Designing an antibody Fv against histone H1

A lone aspartate sits among the lysines of a helix in histone H1 from Fungi incertae sedis. That helix, with the loops and strand that follow it, forms the target site for an antibody Fv. Every structure and binding outcome here is a computed prediction, not a measurement.

Target sequence: MARGSPAKSKKQASPPSHPKYEDMIRDAIVALKERKGSSRQAIKKYILNTYKLPDNAVTNNRLKLAITKGVDKGTFSFVNGKYSS

Starting design: VH: EVQLQESGPSLVKPSQTLSLTCSVTGDSITRRVWSWIRKFPGNKLEYMGYINQYGSTGYHPSLKSRISITRDTSKNQYYLQLNSVTTEDTATYYCARSSFEYWGQGTSVTVSS VL: DIVLTQSPATLSVTPGDSVSLSCRASQSVDLLLHWYQQKSHESPRLLIKYANERASGIPSRFSGSGSGTDFTLSINSVETEDFGMYFCQQRDLQLNTFGGGTKLEIK

Computed backbone of the complex, before any changes:
């Protein structure tokens, strides 16, 4: 049974210009292949370059939030100043 | 569902070592980061430290010389050891998963002669 | 150490009132700030994570806002079960810290 679409409300999400930050962080860690893990600076550098993101406060804050959430839920580990997945 | 339960002595003498156990069910301690927190009389909370999924630890600087957090993955337990206690270590001790949705019920520890 | 200062220390209200609790950080913690409720003889209950994300099972009358150094927990239309202690916690560094708490009590 077909239903008409709602008339409106808010803008639906458009396709993102980049993957979720958690996924970009995972990709960076895998790509860097550092035995003892990667520093946040190395992960940031990889992400900014690979996904053409601006080096500004918004990007840095989103990266910091996502990497912290990942550590909290066990997606990433943090040992001796380095992140691994 | 995830459950945490603290156990250990309720009374410890000054200068002795406080040892507590956190027993975890419903999750593996090798998959998450696990924490110890304490609440002092007067409702002050202090984060004491953590042990991560690989067994690495981090500690509050004021406790670093006296604290040890360890685990036994075969028992799915992690432990708090606090050396050289004083009456200022009297508190309710909690274990928690570091996402902080899951806490133990707390265990009251009094340090007294 | 990042110091979290909560105000007021005590807030007396009548059920049905809407209230705001303040947490101020001594330096920016971005969005890495959690809010907890703790009633007598209970463990802390996570209400808001990462400044503005309601934890699972928390009623919609609870909301969080702020970033950087100034954070607010709002309770729209306080209910009798809401009385108790409220704590903020920063999660920015590996070393977490807690605020001193706000007691929400019946007027």
């Amino acid at each position: 049974m077909a239903r008409g679409s709602p008339a409106k409300s808010k803008k639906q999400a458009s396709p993102p210009s980049h993957p979720k930050y958690e996924d970009m962080i995972r990709d960076a860690i895998v790509a860097l292949k550092e035995r003892k893990g990667s520093s946040r600076q190395a992960i940031k550098k990889y992400i900014l370059n690979t996904y053409k993101l601006p080096d500004n406060a918004v990007t840095n804050n989103r990266l910091k939030l996502a990497i912290t959430k990942g550590v909290d839920k066990g997606t990433f580990s943090f040992v001796n100043g380095k992140y691994s997945s | 569902e995830v459950q945490l339960q603290e156990s250990g002595p309720s009374l410890v003498k000054p200068s002795q070592t406080l040892s507590l156990t956190c027993s975890v069910t419903g999750d593996s301690i090798t998959r998450r980061v696990w924490s110890w927190i304490r609440k002092f009389p007067g409702n002050k909370l202090e984060y004491m430290g953590y042990i991560n999924q690989y067994g690495s630890t981090g500690y509050h600087p004021s406790l670093k010389s006296r604290i040890s957090i360890t685990r036994d993955t075969s028992k799915n337990q992690y432990y708090l050891q606090l050396n050289s206690v004083t009456t200022e270590d009297t508190a309710t001790y909690y274990c928690a998963r570091s996402s902080f949705e899951y806490w133990g019920q707390g265990t009251s520890v009094t340090v007294s002669s | 150490d990042i110091v979290l200062t909560q105000s007021p220390a005590t807030l007396s209200v009548t059920p049905g009132d809407s209230v705001s609790l303040s947490c101020r950080a001594s330096q920016s913690v971005d969005l890495l700030l959690h809010w907890y409720q703790q009633k007598s003889h209970e463990s802390p209950r996570l209400l808001i994570k990462y400044a503005n994300e309601r934890a699972s099972g928390i009623p919609s009358r609870f909301s969080g806002s702020g970033s950087g150094t100034d954070f607010t927990l709002s309770i729209n239309s306080v209910e009798t079960e809401d009385f108790g202690m409220y704590f903020c916690q920063q999660r920015d560094l590996q070393l977490n810290t807690f605020g001193g708490g706000t007691k929400l009590e019946i007027k």

HC and LC mark the binder's heavy and light chains, and residues without either label belong to the target. Numbering runs sequentially along each chain and follows no antibody scheme.

At the start, the light chain lies along the helix from K64 to that aspartate, D72. The heavy chain meets the backbone of K73 and G74 and the strand residues S77 and V79.

Round 1. Might the HC N52->H variant be expected to bind the target more poorly?

Result: Yes, poorer binding is expected. The asparagine in CDR-H2 only grazes S77, F78 and V79, whereas histidine rests against S77 and F78 and hydrogen bonds to the F78 backbone. These added contacts do not explain the loss. The starting design stays.

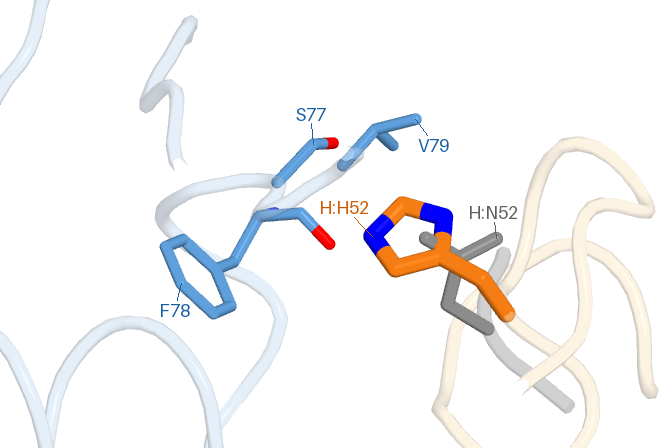
HC N52->H beside S77, F78 and V79, with the old side chain in gray, the new one in orange and target residues in blue. Each close-up shows one of several predicted models, with close polar atoms joined by dashes; the text counts only contacts that most of the models share.

Round 2. Is this binder improved by HC S99->G?

Result: It appears so; predicted binding improves. Serine and glycine alike only brush D72 from this CDR-H3 position, but other residues gain. HC R32 and HC S98 now hydrogen bond to the D72 backbone, and HC S98 also nestles against that residue. Glycine's small size and flexibility may let the loop settle closer. The change is carried forward.

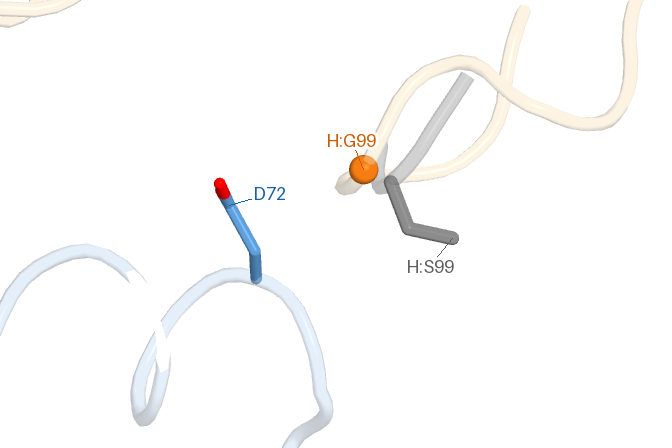
HC S99->G, shown with D72.

Round 3. After HC Q53->R, does the binder bind the target more or less avidly?

Result: Less avidly, the prediction says. In the best design so far, this CDR-H2 glutamine lies against S77 and hydrogen bonds to the F76 backbone. Arginine still lies against S77 but moves its hydrogen bond to that serine. The backbone bond may be the more valuable one, or extra positive charge may sit poorly on a lysine-rich target. Glutamine stays.

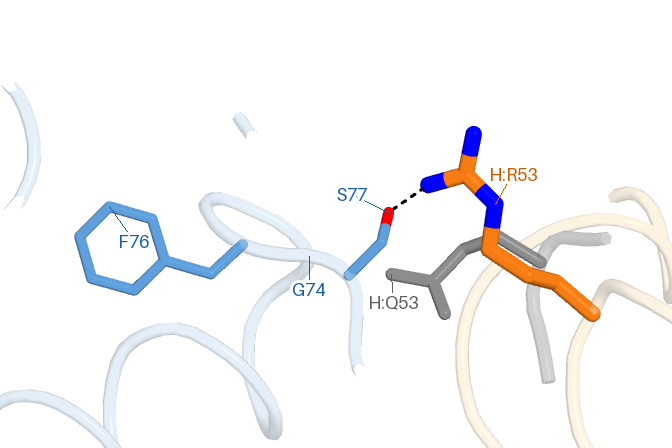
HC Q53->R, shown with G74, F76 and S77.

Round 4. Before I put LC Y50->S on the order sheet, tell me: does it hurt binding to the target?

Result: Yes, predicted binding suffers greatly. The CDR-L2 tyrosine lays its ring against L65 and K69 and hydrogen bonds to D72. The serine variant cannot be placed reliably on the target, so its contacts are unknown. Serine keeps a hydroxyl but probably lacks both the reach and the broad surface this helix calls for. Tyrosine stays.

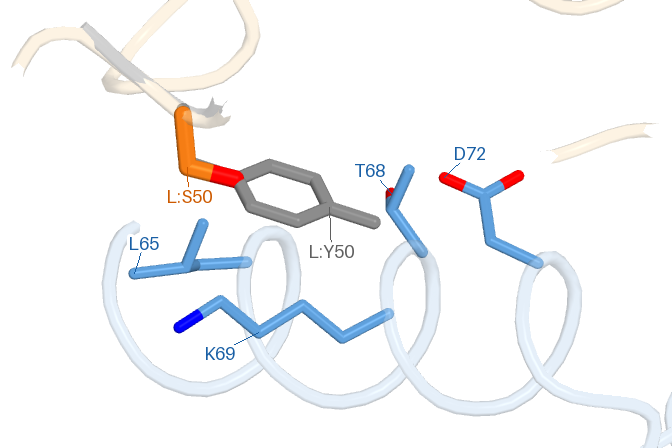
LC Y50->S laid onto the earlier design's pose, with L65, T68, K69 and D72.

Round 5. Could LC R91->K weaken the interaction with the target?

Result: Yes, it is predicted to weaken it severely. The CDR-L3 arginine forms a salt bridge with D72, and with lysine no trustworthy arrangement of the complex emerges. Since both are positive, charge alone seems insufficient. Arginine's longer reach and flat, hydrogen-bonding tip may be what suits the aspartate. The change is dropped.

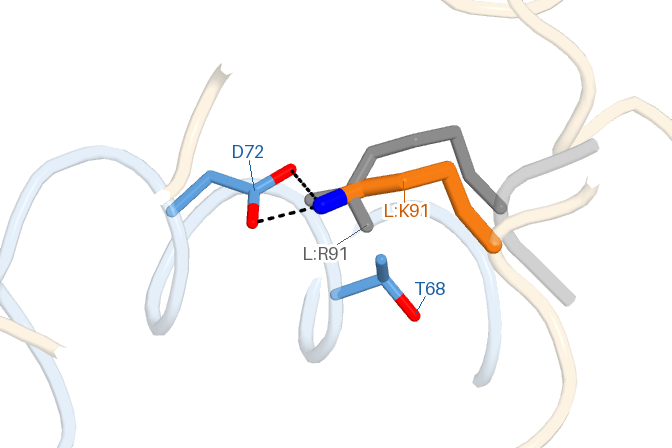
LC R91->K, shown with T68 and D72.

Round 6. Might the HC R31->T variant be expected to bind the target more poorly?

Result: No; predicted binding is similar. Arginine and threonine each make only glancing contact with G74, so this CDR-H1 side chain seems to contribute little. The best design so far keeps its arginine.

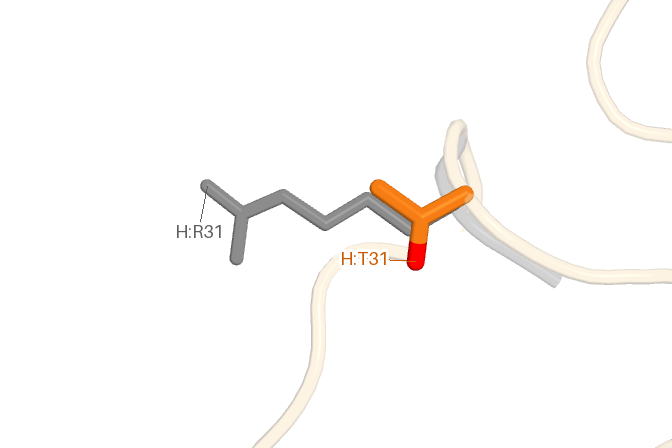
HC R31->T, with no target residue near enough to draw.

Round 7. Is this binder improved by LC R91->Q?

Result: It appears not; modeled binding worsens. Glutamine leans on T68 and hydrogen bonds to D72, but the salt bridge is gone, and HC R32 loses its bond to the D72 backbone. A neutral amide seems only a partial substitute for arginine, which stays. The contacts do not explain why glutamine fares less badly than lysine.

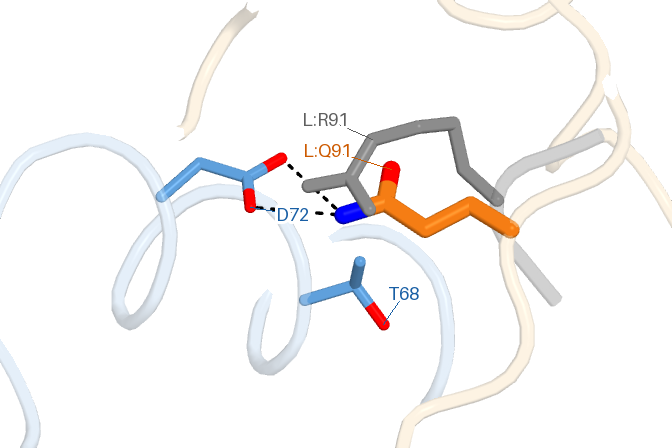
LC R91->Q, shown with T68 and D72.

Round 8. After HC S98->D, does the binder bind the target more or less avidly?

Result: Far less avidly, by prediction. The CDR-H3 serine sits against D72 and hydrogen bonds to its backbone. The variant has no dependable placement to inspect, but an aspartate here would put a larger, negative side chain beside the target's own, making repulsion and crowding likely causes. Serine stays.

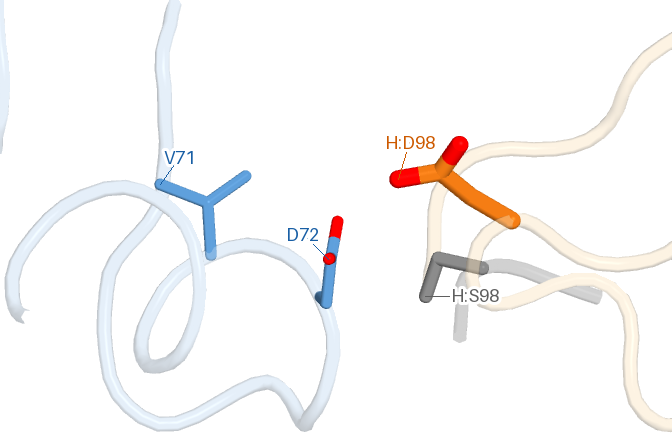
HC S98->D, shown with V71 and D72.

Round 9. Before I order HC R32->Q, tell me: does it hurt binding to the target?

Result: Yes, computed binding suffers. This CDR-H1 arginine hydrogen bonds to the D72 backbone and rests along K73. Glutamine bonds to the K73 backbone instead, and HC S98 also loses its bond to the D72 backbone. The end of a helix exposes carbonyl oxygens, which plausibly favor a long, positive donor. Arginine is retained.

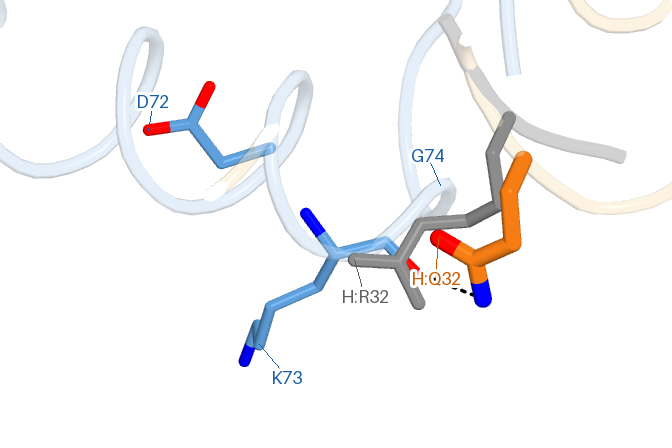
HC R32->Q, shown with D72, K73 and G74.

Round 10. Could HC Y54->G weaken the interaction with the target?

Result: Unlikely; it is predicted to strengthen it. The CDR-H2 tyrosine lies against S77, while glycine makes no lasting contact, and HC S56 eases away from V79 as well. Lost contacts do not account for a gain, though glycine might relieve strain in the loop. The change joins HC S99->G in the best design so far.

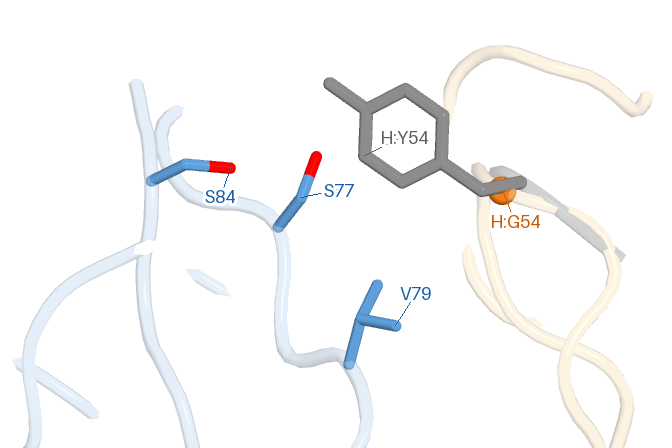
HC Y54->G, shown with S77, V79 and S84.

Round 11. Might the HC S56->G variant be expected to bind the target more poorly?

Result: No; similar binding is expected. This CDR-H2 serine now only skims V79 and N80, and glycine has no consistent contact at all. There seems to be little to lose, and the change is not kept.

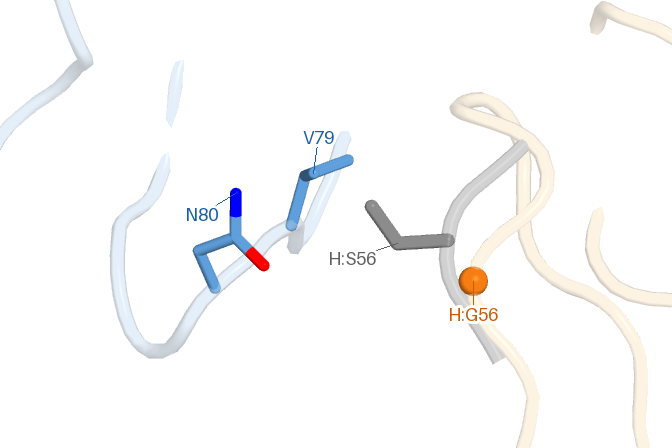
HC S56->G, shown with V79 and N80.

Round 12. Is this binder improved by LC R91->N?

Result: It appears not; predicted binding worsens. Asparagine trades the salt bridge with D72 for a hydrogen bond. HC R32 gains contact with G74, and LC L31 with L65, without making up the difference. Together with lysine and glutamine, this suggests that D72 favors arginine's shape and charge in combination. Arginine stays.

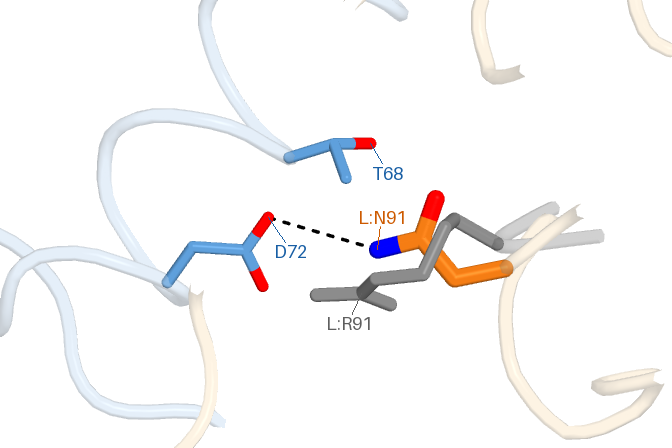
LC R91->N, shown with T68 and D72.

Round 13. After HC S56->E, does the binder bind the target more or less avidly?

Result: More avidly, according to the model. Where serine hardly reaches V79 and N80, glutamate fits against both and hydrogen bonds to the N80 backbone. Its length probably closes a gap that serine and glycine leave open, and its negative charge may suit this basic target, although no salt bridge appears. The change is carried forward.

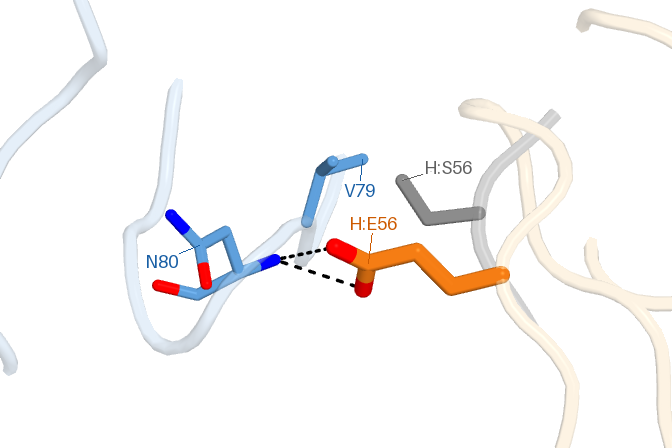
HC S56->E, shown with V79 and N80.

Round 14. Before LC L31->Q goes on the order sheet, tell me: does it hurt binding to the target?

Result: No, it is predicted to be essentially neutral. Leucine and glutamine both just brush L65 from CDR-L1, a contact apparently too slight for polarity to matter. Leucine stays.

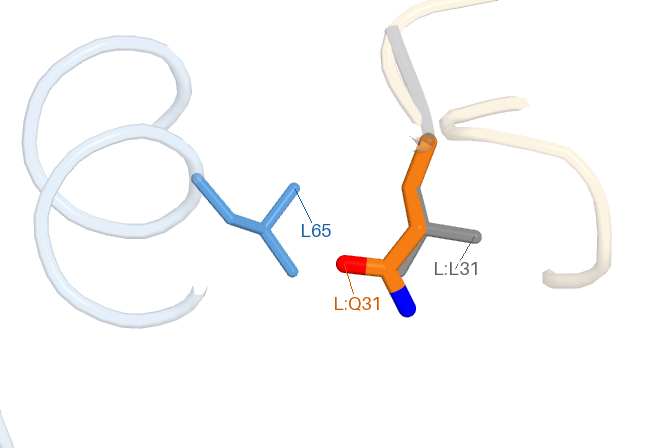
LC L31->Q, shown with L65.

Round 15. Could HC V33->I weaken the interaction with the target?

Result: Unlikely; it is expected to stay similar. In CDR-H1, the larger isoleucine settles against V71, which valine only grazes. Meanwhile the HC G99 backbone gains a hydrogen bond to D72, and HC S98 loses its bond to the D72 backbone. The gains and the loss may offset each other. Valine stays.

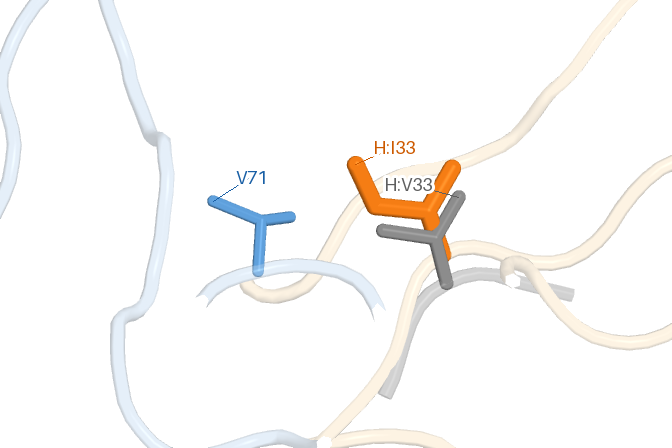
HC V33->I, shown with V71.

Round 16. Might the LC L93->K variant be expected to bind the target more poorly?

Result: No; modeled binding is about the same. Neither side chain keeps in contact with the target from this CDR-L3 position. The hydrogen bonding to D72 again passes from HC S98 to the HC G99 backbone, which suggests that CDR-H3 has nearly equivalent ways to sit. Leucine is retained.

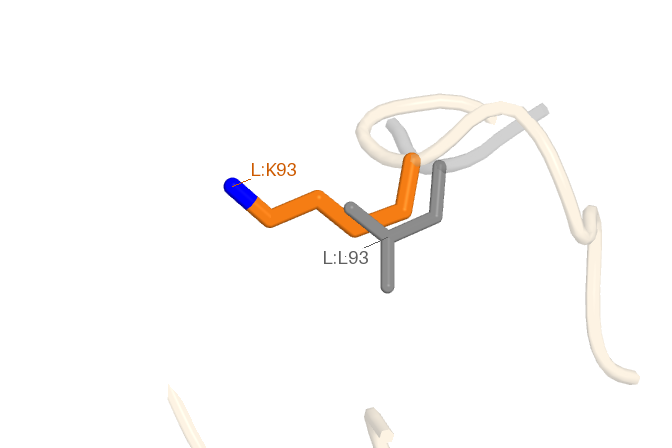
LC L93->K, with no target residue near enough to draw.

Round 17. Is this binder improved by LC Q94->Y?

Result: It appears not; predicted binding hardly moves. The CDR-L3 glutamine rests on F78, while tyrosine finds no stable contact, even with that aromatic ring available. The same exchange between HC S98 and HC G99 recurs at D72. The glutamine's contact seems dispensable, but the change brings no benefit and is not kept.

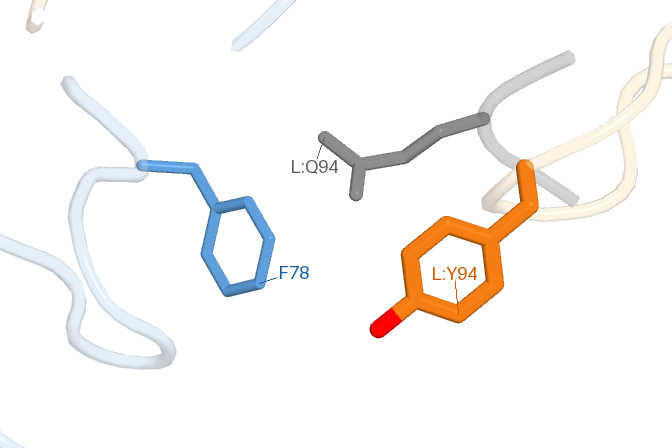
LC Q94->Y, shown with F78.

The best design overall carries HC Y54->G/S56->E/S99->G and an unchanged light chain. It is predicted to bind far better than the starting design, and its interface is modeled with confidence.

Final design: VH: EVQLQESGPSLVKPSQTLSLTCSVTGDSITRRVWSWIRKFPGNKLEYMGYINQGGETGYHPSLKSRISITRDTSKNQYYLQLNSVTTEDTATYYCARSGFEYWGQGTSVTVSS VL: DIVLTQSPATLSVTPGDSVSLSCRASQSVDLLLHWYQQKSHESPRLLIKYANERASGIPSRFSGSGSGTDFTLSINSVETEDFGMYFCQQRDLQLNTFGGGTKLEIK

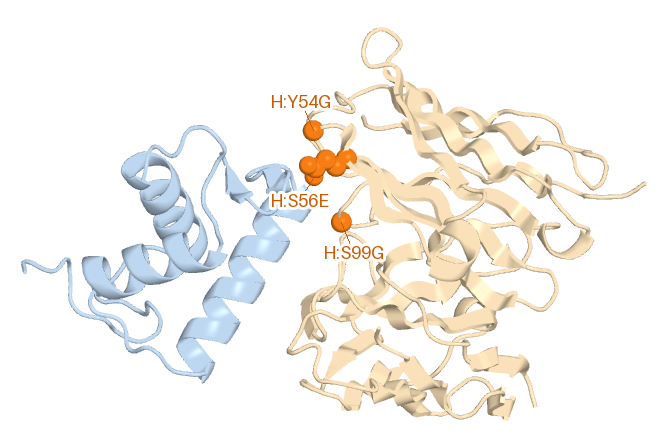
The whole final complex, with the target in pale blue, the binder in pale orange and side chains that differ from the start as orange spheres.

What does this target want from a binder? The predictions favor surrounding D72 with well-matched partners: arginine at LC 91 for the salt bridge, tyrosine at LC 50 to hydrogen bond while covering L65 and K69, and arginine at HC 32 with a small serine at HC 98 to hold the backbone. Along the same helix, LC D30 and LC D92 pair with K64, LC E53 pairs with K69, and LC L32 lies against K64, L65 and T68, though no round tests these positions.

Along the strand and its flanking loops, the predictions favor polar side chains that reach the target's backbone: HC Q53 to F76, HC N52 to F78 and the long HC E56 to N80. They also favor glycine at HC 54 and HC 99, perhaps for the freedom it gives the loops. HC 31, HC 33, LC 31, LC 93 and LC 94 tolerate the changes tried without benefiting.

The predictions argue most strongly against an acid at HC 98, shrinking LC Y50 to serine, and treating lysine as a stand-in for LC R91. They also disfavor neutral amides in place of the arginines at D72, and the larger histidine and arginine at HC 52 and HC 53, even where a bigger side chain touches more of the target.